User: The target is the CMP/dCMP-type deaminase domain of Haemophilus influenzae cytidine deaminase.

Target: DHQDDLINQAILAANQSHCPYSNSPHGIAILFKNGDMVTGRYAENAAFNPSLPALQTALNFAYLNDKKLSDIERIVMAEKALKLSHKTMAETLLSTLTSVELEYYSL

Starting minibinder: MDLLDEARRRVADRGSTEEDIEEIIERLREKFRGQAAFSLELAKDYLGEDDPEAREKYRRAHEFIVPLQEGLLRKIREMLREAARRQ

Folding the sequences together gives this model.
């Protein structure tokens, strides 16, 4: 139930997660000041670590689309944390990059 | 289980030394390095067509990410040191 487009985009990204080992999908959506958005999904590696966090994927796409971190307006994580949560790691990374705080939507 | 909160709790419970904390940081750095390789394995799924120019730009995006990961590691080190001192 999502009247907020950015939350809905984060949920859609979370639903694209590849997480057969943790069953704990998460996704990130980033809104920029000009109205553009990028998203990232979470993927687990069958061999072991390294799993690919959704925030890293979203930041890769921000770079690909020539977005600046100083232009971030909002960031949402949608996550179903059954066995595992990436919330604090994502908050910690963001705290080194921007003053924008992570918005968290629990699935 | 939150990944970072669990690391902080374990450091506090075990009375980790500076050497123990640096070992944790190095293991995290190794994981971050592997994330770049894994992300490149996924590039076709993310970019669609197998376009060498787009794939190269995607590869270069990881060079942008590396400094960000080092900043994260520095912050995590500070957090683990704080957790160890609370013992």
């Amino acid at each position: 139930d999502h009247q907020d487009d950015l939350i809905n985009q984060a949920i859609l990204a979370a639903n694209q997660s590849h997480c057969p080992y943790s069953n704990s999908p998460h996704g990130i959506a980033i809104l920029f000041k000009n109205g553009d958005m990028v998203t990232g999904r979470y993927a687990e590696n069958a061999a072991f670590n390294p799993s690919l966090p959704a925030l890293q994927t979203a930041l890769n796409f921000a770079y690909l689309n020539d977005k600046k971190l100083s232009d971030i307006e909002r960031i949402v994580m949608a996550e179903k944390a059954l066995k595992l949560s990436h919330k604090t790691m994502a908050e910690t990374l963001l705290s080194t990059l921007t003053s924008v705080e992570l918005e968290y939507y629990s699935l | 289980m939150d990944l970072l909160d669990e690391a902080r709790r374990r450091v506090a419970d075990r009375g980790s030394t500076e050497e123990d904390i640096e070992e944790i940081i190095e293991r995290l750095r190794e994981k971050f390095r592997g994330q770049a390789a894994f992300s490149l394995e996924l590039a076709k799924d993310y970019l669609g067509e197998d376009d060498p120019e787009a794939r190269e730009k995607y590869r270069r995006a990881h060079e942008f990410i590396v400094p960000l990961q080092e900043g994260l590691l520095r912050k995590i080190r500070e957090m683990l040191r704080e957790a160890a001192r609370r013992q």

Model: Every structure and outcome here is computed; none is measured.

User: Binder L3, in helix 1, touches target L84 and S85. In helix 3, H62 grazes target Q56 and N60, and L72 lies against target M89, T92 and L93. What's the likely effect of L3→Y + H62→T + L72→Y?

Model: Likely a large loss in binding. Y3 loses a backbone hydrogen bond to target S85, although T62 bonds to target N60 and Y72 to the target M89 backbone. The tyrosines may crowd this patch, but no mutation is isolated.

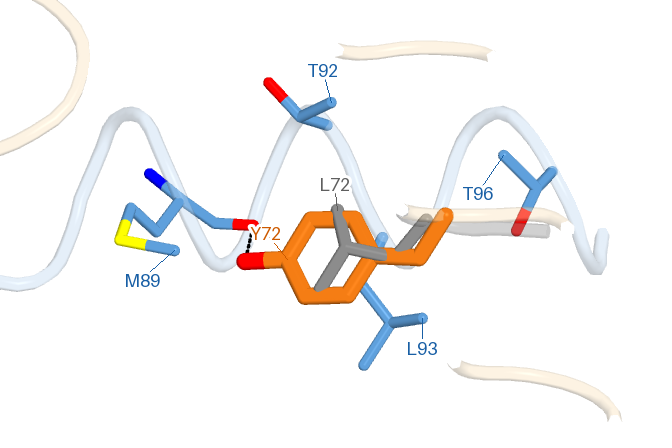
L72→Y beside target M89, T92, L93 and T96, with the old side chain gray, the new orange and target residues blue. These views use one predicted model apiece and draw its polar contacts as dashes; the discussion ignores those that don't recur across predictions.

User: Helix 2's F38 touches target A43, E44, N45, P50 and L52. In helix 3, Y58 meets target L64, and K75 target T92 and T96. How does binding shift, if at all, with F38→T + Y58→L + K75→L?

Model: Predicted binding shifts sharply downward, and the binder cannot be placed reliably. Threonine may be too small to cover the phenylalanine's broad patch.

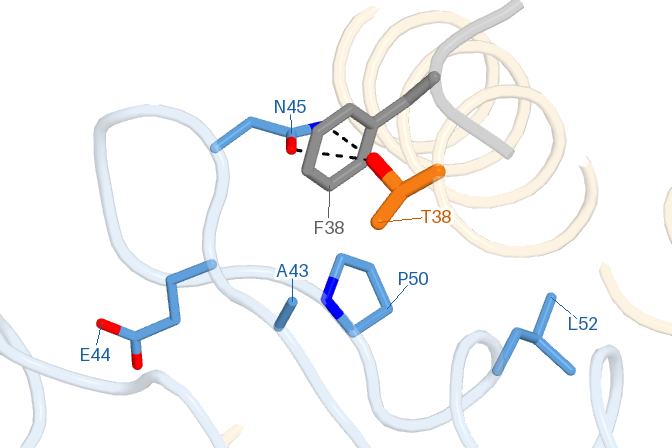
F38→T with target A43, E44, N45, P50 and L52.

User: Helix 3's K57 touches target L64 and hydrogen-bonds to its backbone. Does F38→Y + K57→M + L72→T make a stronger partner than the incumbent?

Model: No, a much weaker one is predicted, with no trustworthy placement. Adding hydroxyls at two nonpolar contacts could be costly, though that is only inference.

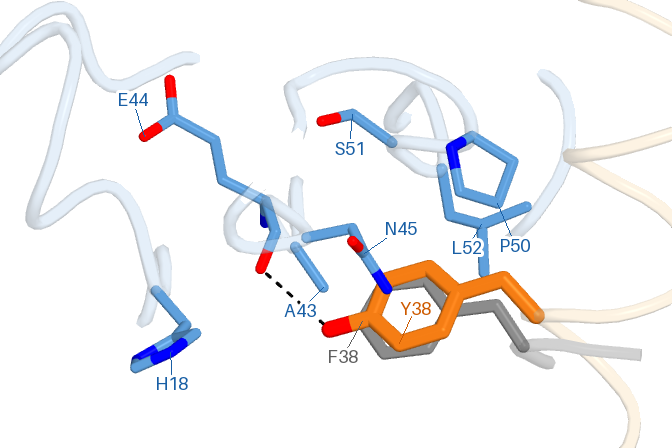
F38→Y near target A43, E44, N45, P50 and L52.

User: In helix 2, S39 touches target L52, and Y46 target R41, T57 and F61. Helix 3's G71 skims target T96. What should S39→L + Y46→A + G71→L do?

Model: Likely cause a large loss in binding. L39 meets target N60, L71 hardly engages, and A46 has no stable contact. Losing the tyrosine's wide surface is one plausible cause.

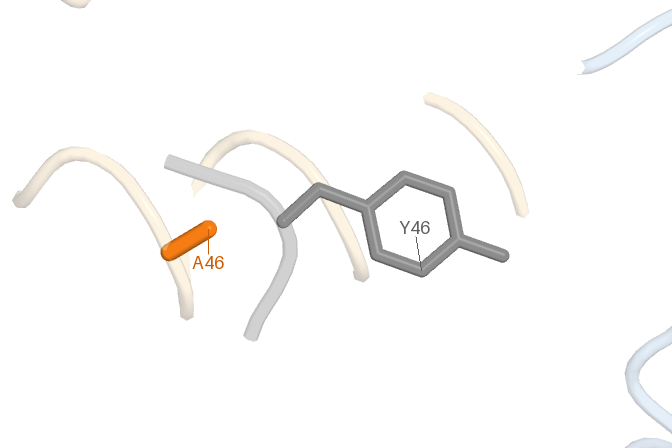
Y46→A, with the old binder overlaid on the new pose and no target residue close enough to draw.

User: The binder's terminal M1 makes backbone hydrogen bonds to target K83 and S85. Does binding shift with M1→P?

Model: It isn't predicted to shift, so the starting design stays. P1 keeps only the S85 bond, and a backbone contact probably asks little of the side chain.

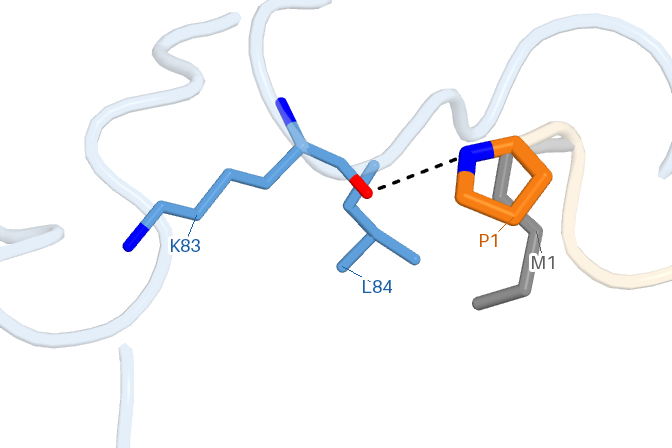
M1→P beside target K83 and L84.

User: Binder L3 rests on target L84 and bonds to the S85 backbone. Could you check whether L3→E gives a stronger partner?

Model: No, an equivalent one is predicted, and it isn't kept. E3 only brushes target S85 and M89, suggesting that the leucine's contacts are dispensable.

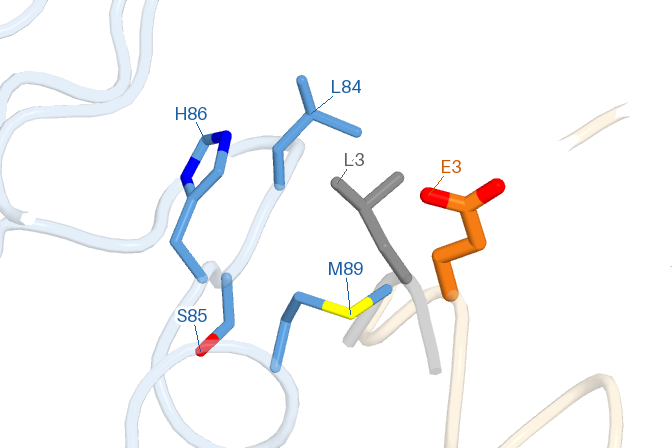
L3→E with target L84, S85, H86 and M89.

User: Helix 3's F64 leans on target Y63. What's the likely effect of F64→W?

Model: Likely a gain in binding, making this the incumbent. W64 touches target L59 and L69 as well as Y63, so the larger ring appears to cover more of this hydrophobic patch.

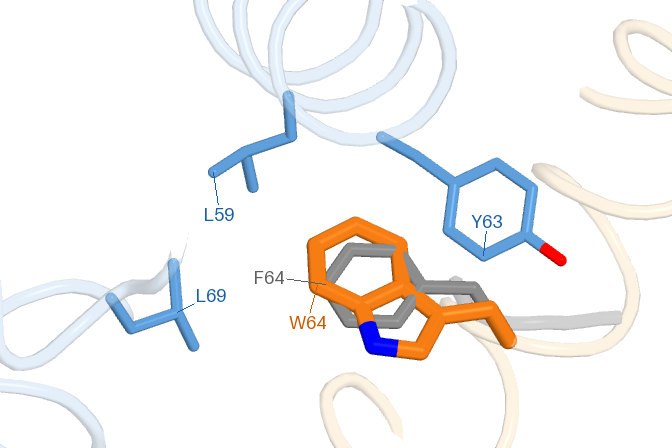
F64→W with target L59, Y63 and L69.

User: Helix 2's Q35 touches target P50 and P53 and hydrogen-bonds to the S51 backbone. How does binding respond to Q35→I?

Model: Predicted binding holds level, and Q35 stays. I35 gives up the bond but touches target P50, L52 and P53; nonpolar contact may make up the difference.

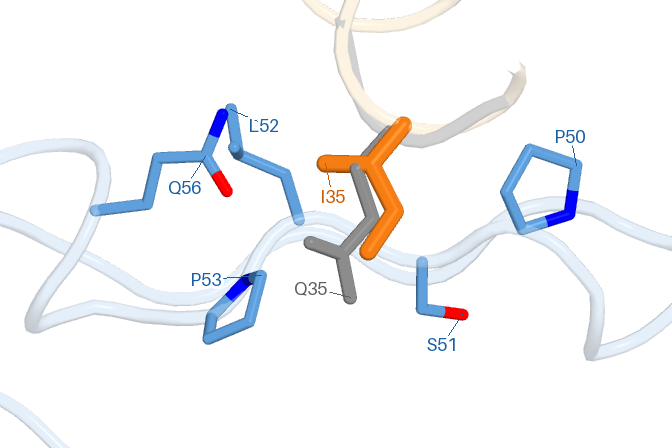
Q35→I with target P50, S51, L52, P53 and Q56.

User: Helix 2's K31 now just grazes target P50. Does K31→Q give a stronger partner than the incumbent?

Model: No, an equivalent one is expected, so K31 stays. Q31 rests against target N49, a loop contact that apparently adds little.

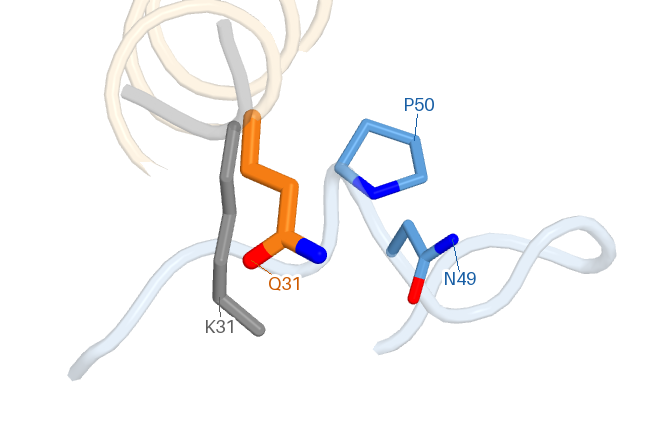
K31→Q beside target N49 and P50.

User: Helix 2's G34 skims target P50. Binder K57 now touches target Y63 and L64 and forms a salt bridge with D66, while binder H62 hydrogen-bonds to target N60. What's expected from G34→W + K57→V + H62→S?

Model: Likely a large loss in binding. W34 meets target P50, V57 retains only target L64, and S62 has no lasting contact. The lost polar links or the added bulk beside the target loop could be responsible.

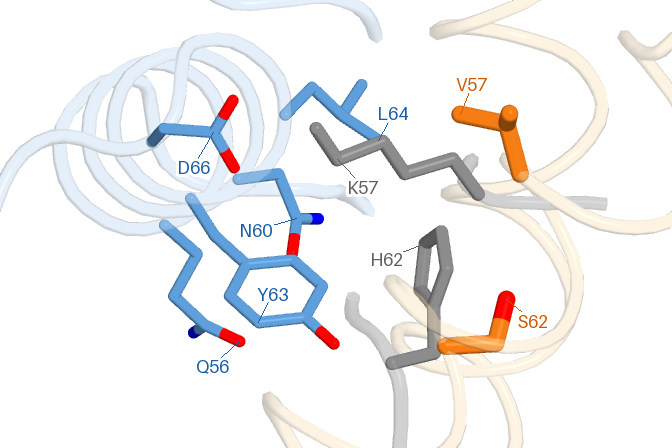
K57→V + H62→S with target Q56, N60, Y63, L64 and D66.

User: Binder M1 bonds to target K83 and S85, G34 skims target P50, and Y58 touches target L64. How does binding shift, if at all, with M1→P + G34→A + Y58→W?

Model: It shifts slightly upward in the prediction, and all three join the incumbent. P1 keeps the target S85 bond, A34 rests on target P50, and W58 spans target T57, N60, F61 and L64. Broader aromatic coverage may help, but its share can't be separated.

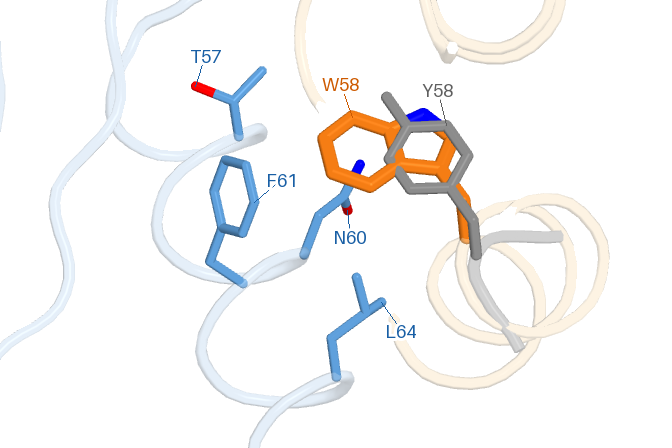
Y58→W with target T57, N60, F61 and L64.

User: Binder K57 contacts target Y63, L64 and D66. Would K57→R make a stronger partner?

Model: No, a predicted equal, so the incumbent stands. R57 preserves the backbone bond to target L64 and the salt bridge to D66, consistent with its unchanged charge.

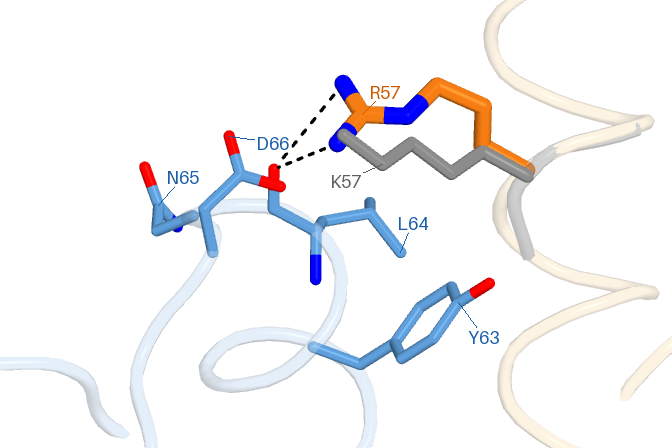
K57→R with target Y63, L64, N65 and D66.

User: Binder W64 covers target L59, Y63 and L69. What's the likely effect of reverting it with W64→F?

Model: Likely no real change, and W64 stays. F64 touches target Y63 and L69, while binder I65 picks up target L59. Tryptophan's earlier advantage therefore seems to depend on the surrounding sequence.

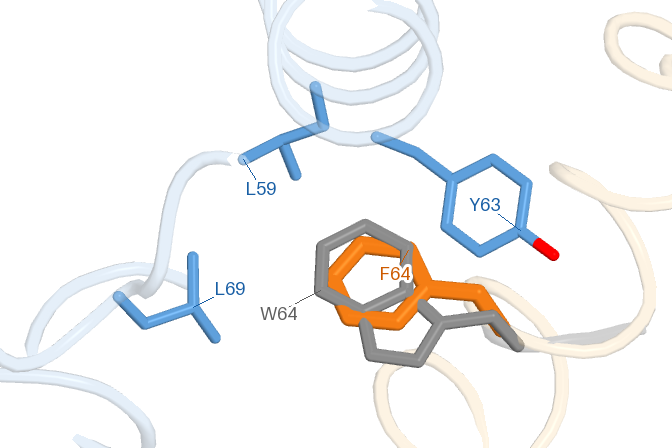
W64→F with target L59, Y63 and L69.

User: Binder P1 bonds to target S85, and K57, R60 and W64 in helix 3 all touch target Y63. Does binding shift with P1→M + K57→S + R60→Y + W64→Y?

Model: Predicted binding drops steeply, leaving no dependable pose. Methionine is tolerated at position 1 in earlier designs, so suspicion falls on the combined changes around target Y63.

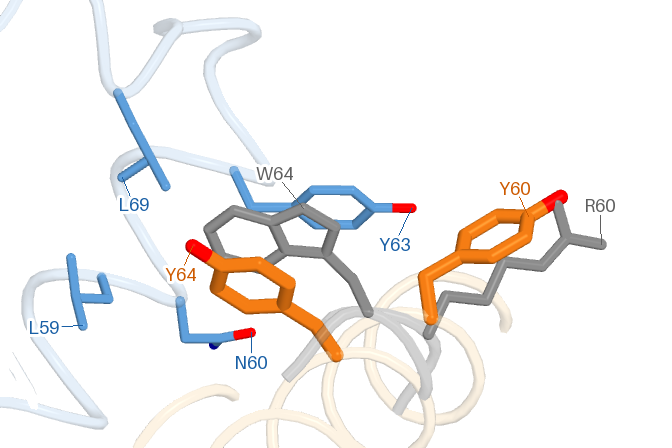
W64→Y + R60→Y with target L59, N60, Y63 and L69.

User: Helix 3's A61 sits against target N60 and Y63, while binder P1, R60 and G71 lie by target S85, Y63 and T96 respectively. Does P1→Y + R60→F + A61→F + G71→H give a stronger partner?

Model: No, a far weaker one is predicted, and its placement is too uncertain to read contacts. Four new rings may crowd the interface, particularly where alanine and glycine sit close to the target.

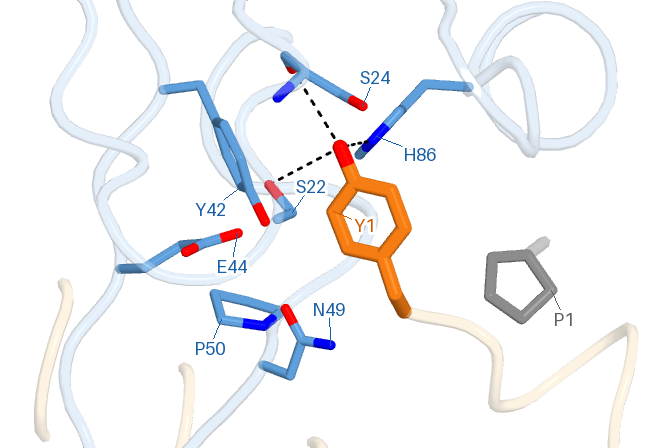
P1→Y, with the old binder overlaid on the new pose, near target residues including Y42, E44, N49, P50 and H86.

User: Back at the target's L59, Y63 and L69 patch, what's the likely effect of W64→L?

Model: Likely a loss in binding. L64 reaches only target Y63. Since phenylalanine is tolerated in the same incumbent, a broad aromatic face seems to suit this patch better than a smaller aliphatic group.

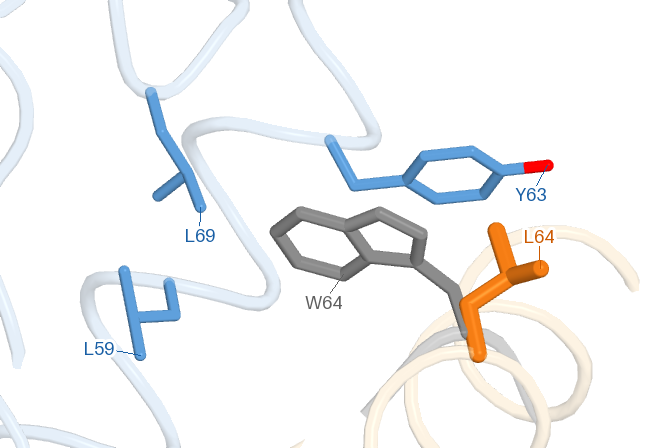
W64→L with target L59, Y63 and L69.

User: Binder L3 now grazes target S85, W58 spans target T57, N60, F61 and L64, and R60 meets target Y63. Helix 3's L68 touches target L69 and L97. How does binding respond to L3→Q + W58→L + R60→Y + L68→W?

Model: It is predicted to fall sharply, with no credible pose. Shrinking position 58 may sacrifice coverage while enlarging 68 causes crowding, but neither is tested alone.

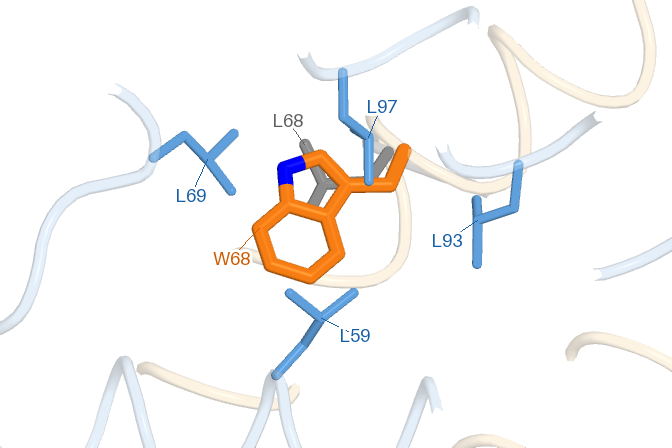
L68→W with target L59, L69, L93 and L97.

User: Helix 1's D5 brushes target T88, helix 2's R33 has no stable contact, and helix 3's Q69 hydrogen-bonds to target Q56. Does D5→K + R33→K + Q69→E make a stronger partner?

Model: No, an equivalent one is computed, and none is kept. K5 still brushes T88, K33 stays uninvolved, and E69 only grazes Q56. Binder Q35 gains a bond to target Q56, perhaps compensating.

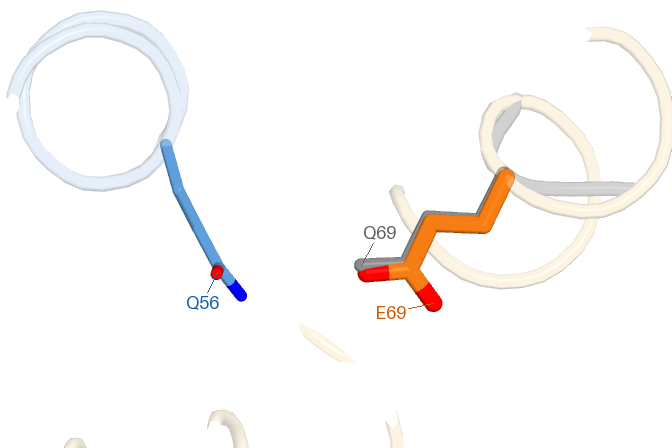
Q69→E beside target Q56.

User: Binder D5 and Q69 still face target T88 and Q56. K57 contacts target Y63, L64 and D66, and A61 target N60 and Y63. What's the likely effect of D5→K + K57→R + A61→G + Q69→E?

Model: Likely a slight gain in binding, and all four are kept. K5 rests on target T88, E69 bonds to target Q56, and R57 touches target L64 without the salt bridge. G61 makes little contact, while binder W58 gains a backbone hydrogen bond to target N60. Glycine might let the helices settle closer; it is the only mutation absent from earlier neutral designs, but the combination could matter too.

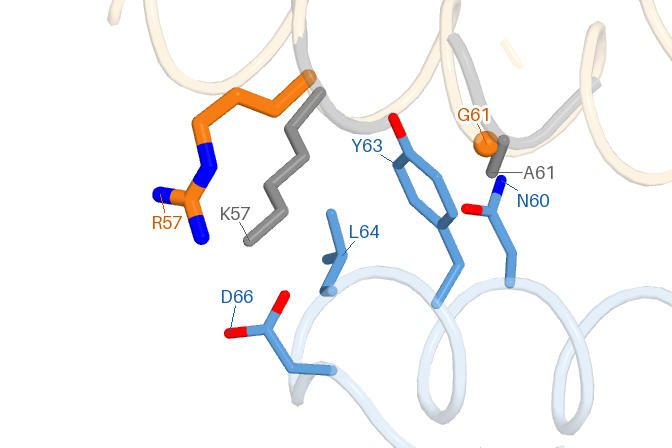
K57→R + A61→G with target N60, Y63, L64 and D66.

User: Which design is best overall?

Model: This last incumbent, predicted to bind far better than the start, with a confidently modelled interface. It carries M1→P + D5→K + G34→A + K57→R + Y58→W + A61→G + F64→W + Q69→E.

Final sequence: PDLLKEARRRVADRGSTEEDIEEIIERLREKFRAQAAFSLELAKDYLGEDDPEARERWRRGHEWIVPLEEGLLRKIREMLREAARRQ

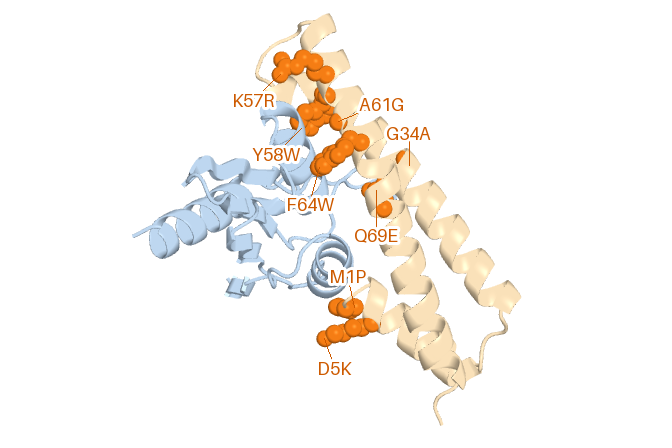
The final complex, with the target pale blue, the binder pale orange and side chains that differ from the start as orange spheres.

User: What does this target want from a binder?

Model: The predictions favor aromatic coverage from helices 2 and 3. The clearest case is tryptophan, or in some contexts phenylalanine, at binder position 64, facing target L59, Y63 and L69. Combined mutations give less direct support to W58 over target F61 and L64, Y46 beside target T57 and F61, and F38 against the loop around target N45.

Around those rings, the favored design places aliphatic I65, L68, L72 and I76 against target L59, L69, M89, L93 and L97. It keeps small residues at 34 and 61, and hydrogen-bonding side chains at 62 and 69 for target N60 and Q56. Binder positions 1, 3, 31, 35 and 57 each tolerate the single substitution tried.

The predictions disfavor leucine at 64, and designs that combine other mutations with removing the ring at 38, 46 or 58, putting a hydroxyl-bearing residue at 72, or adding large rings at 34, 61 or 68.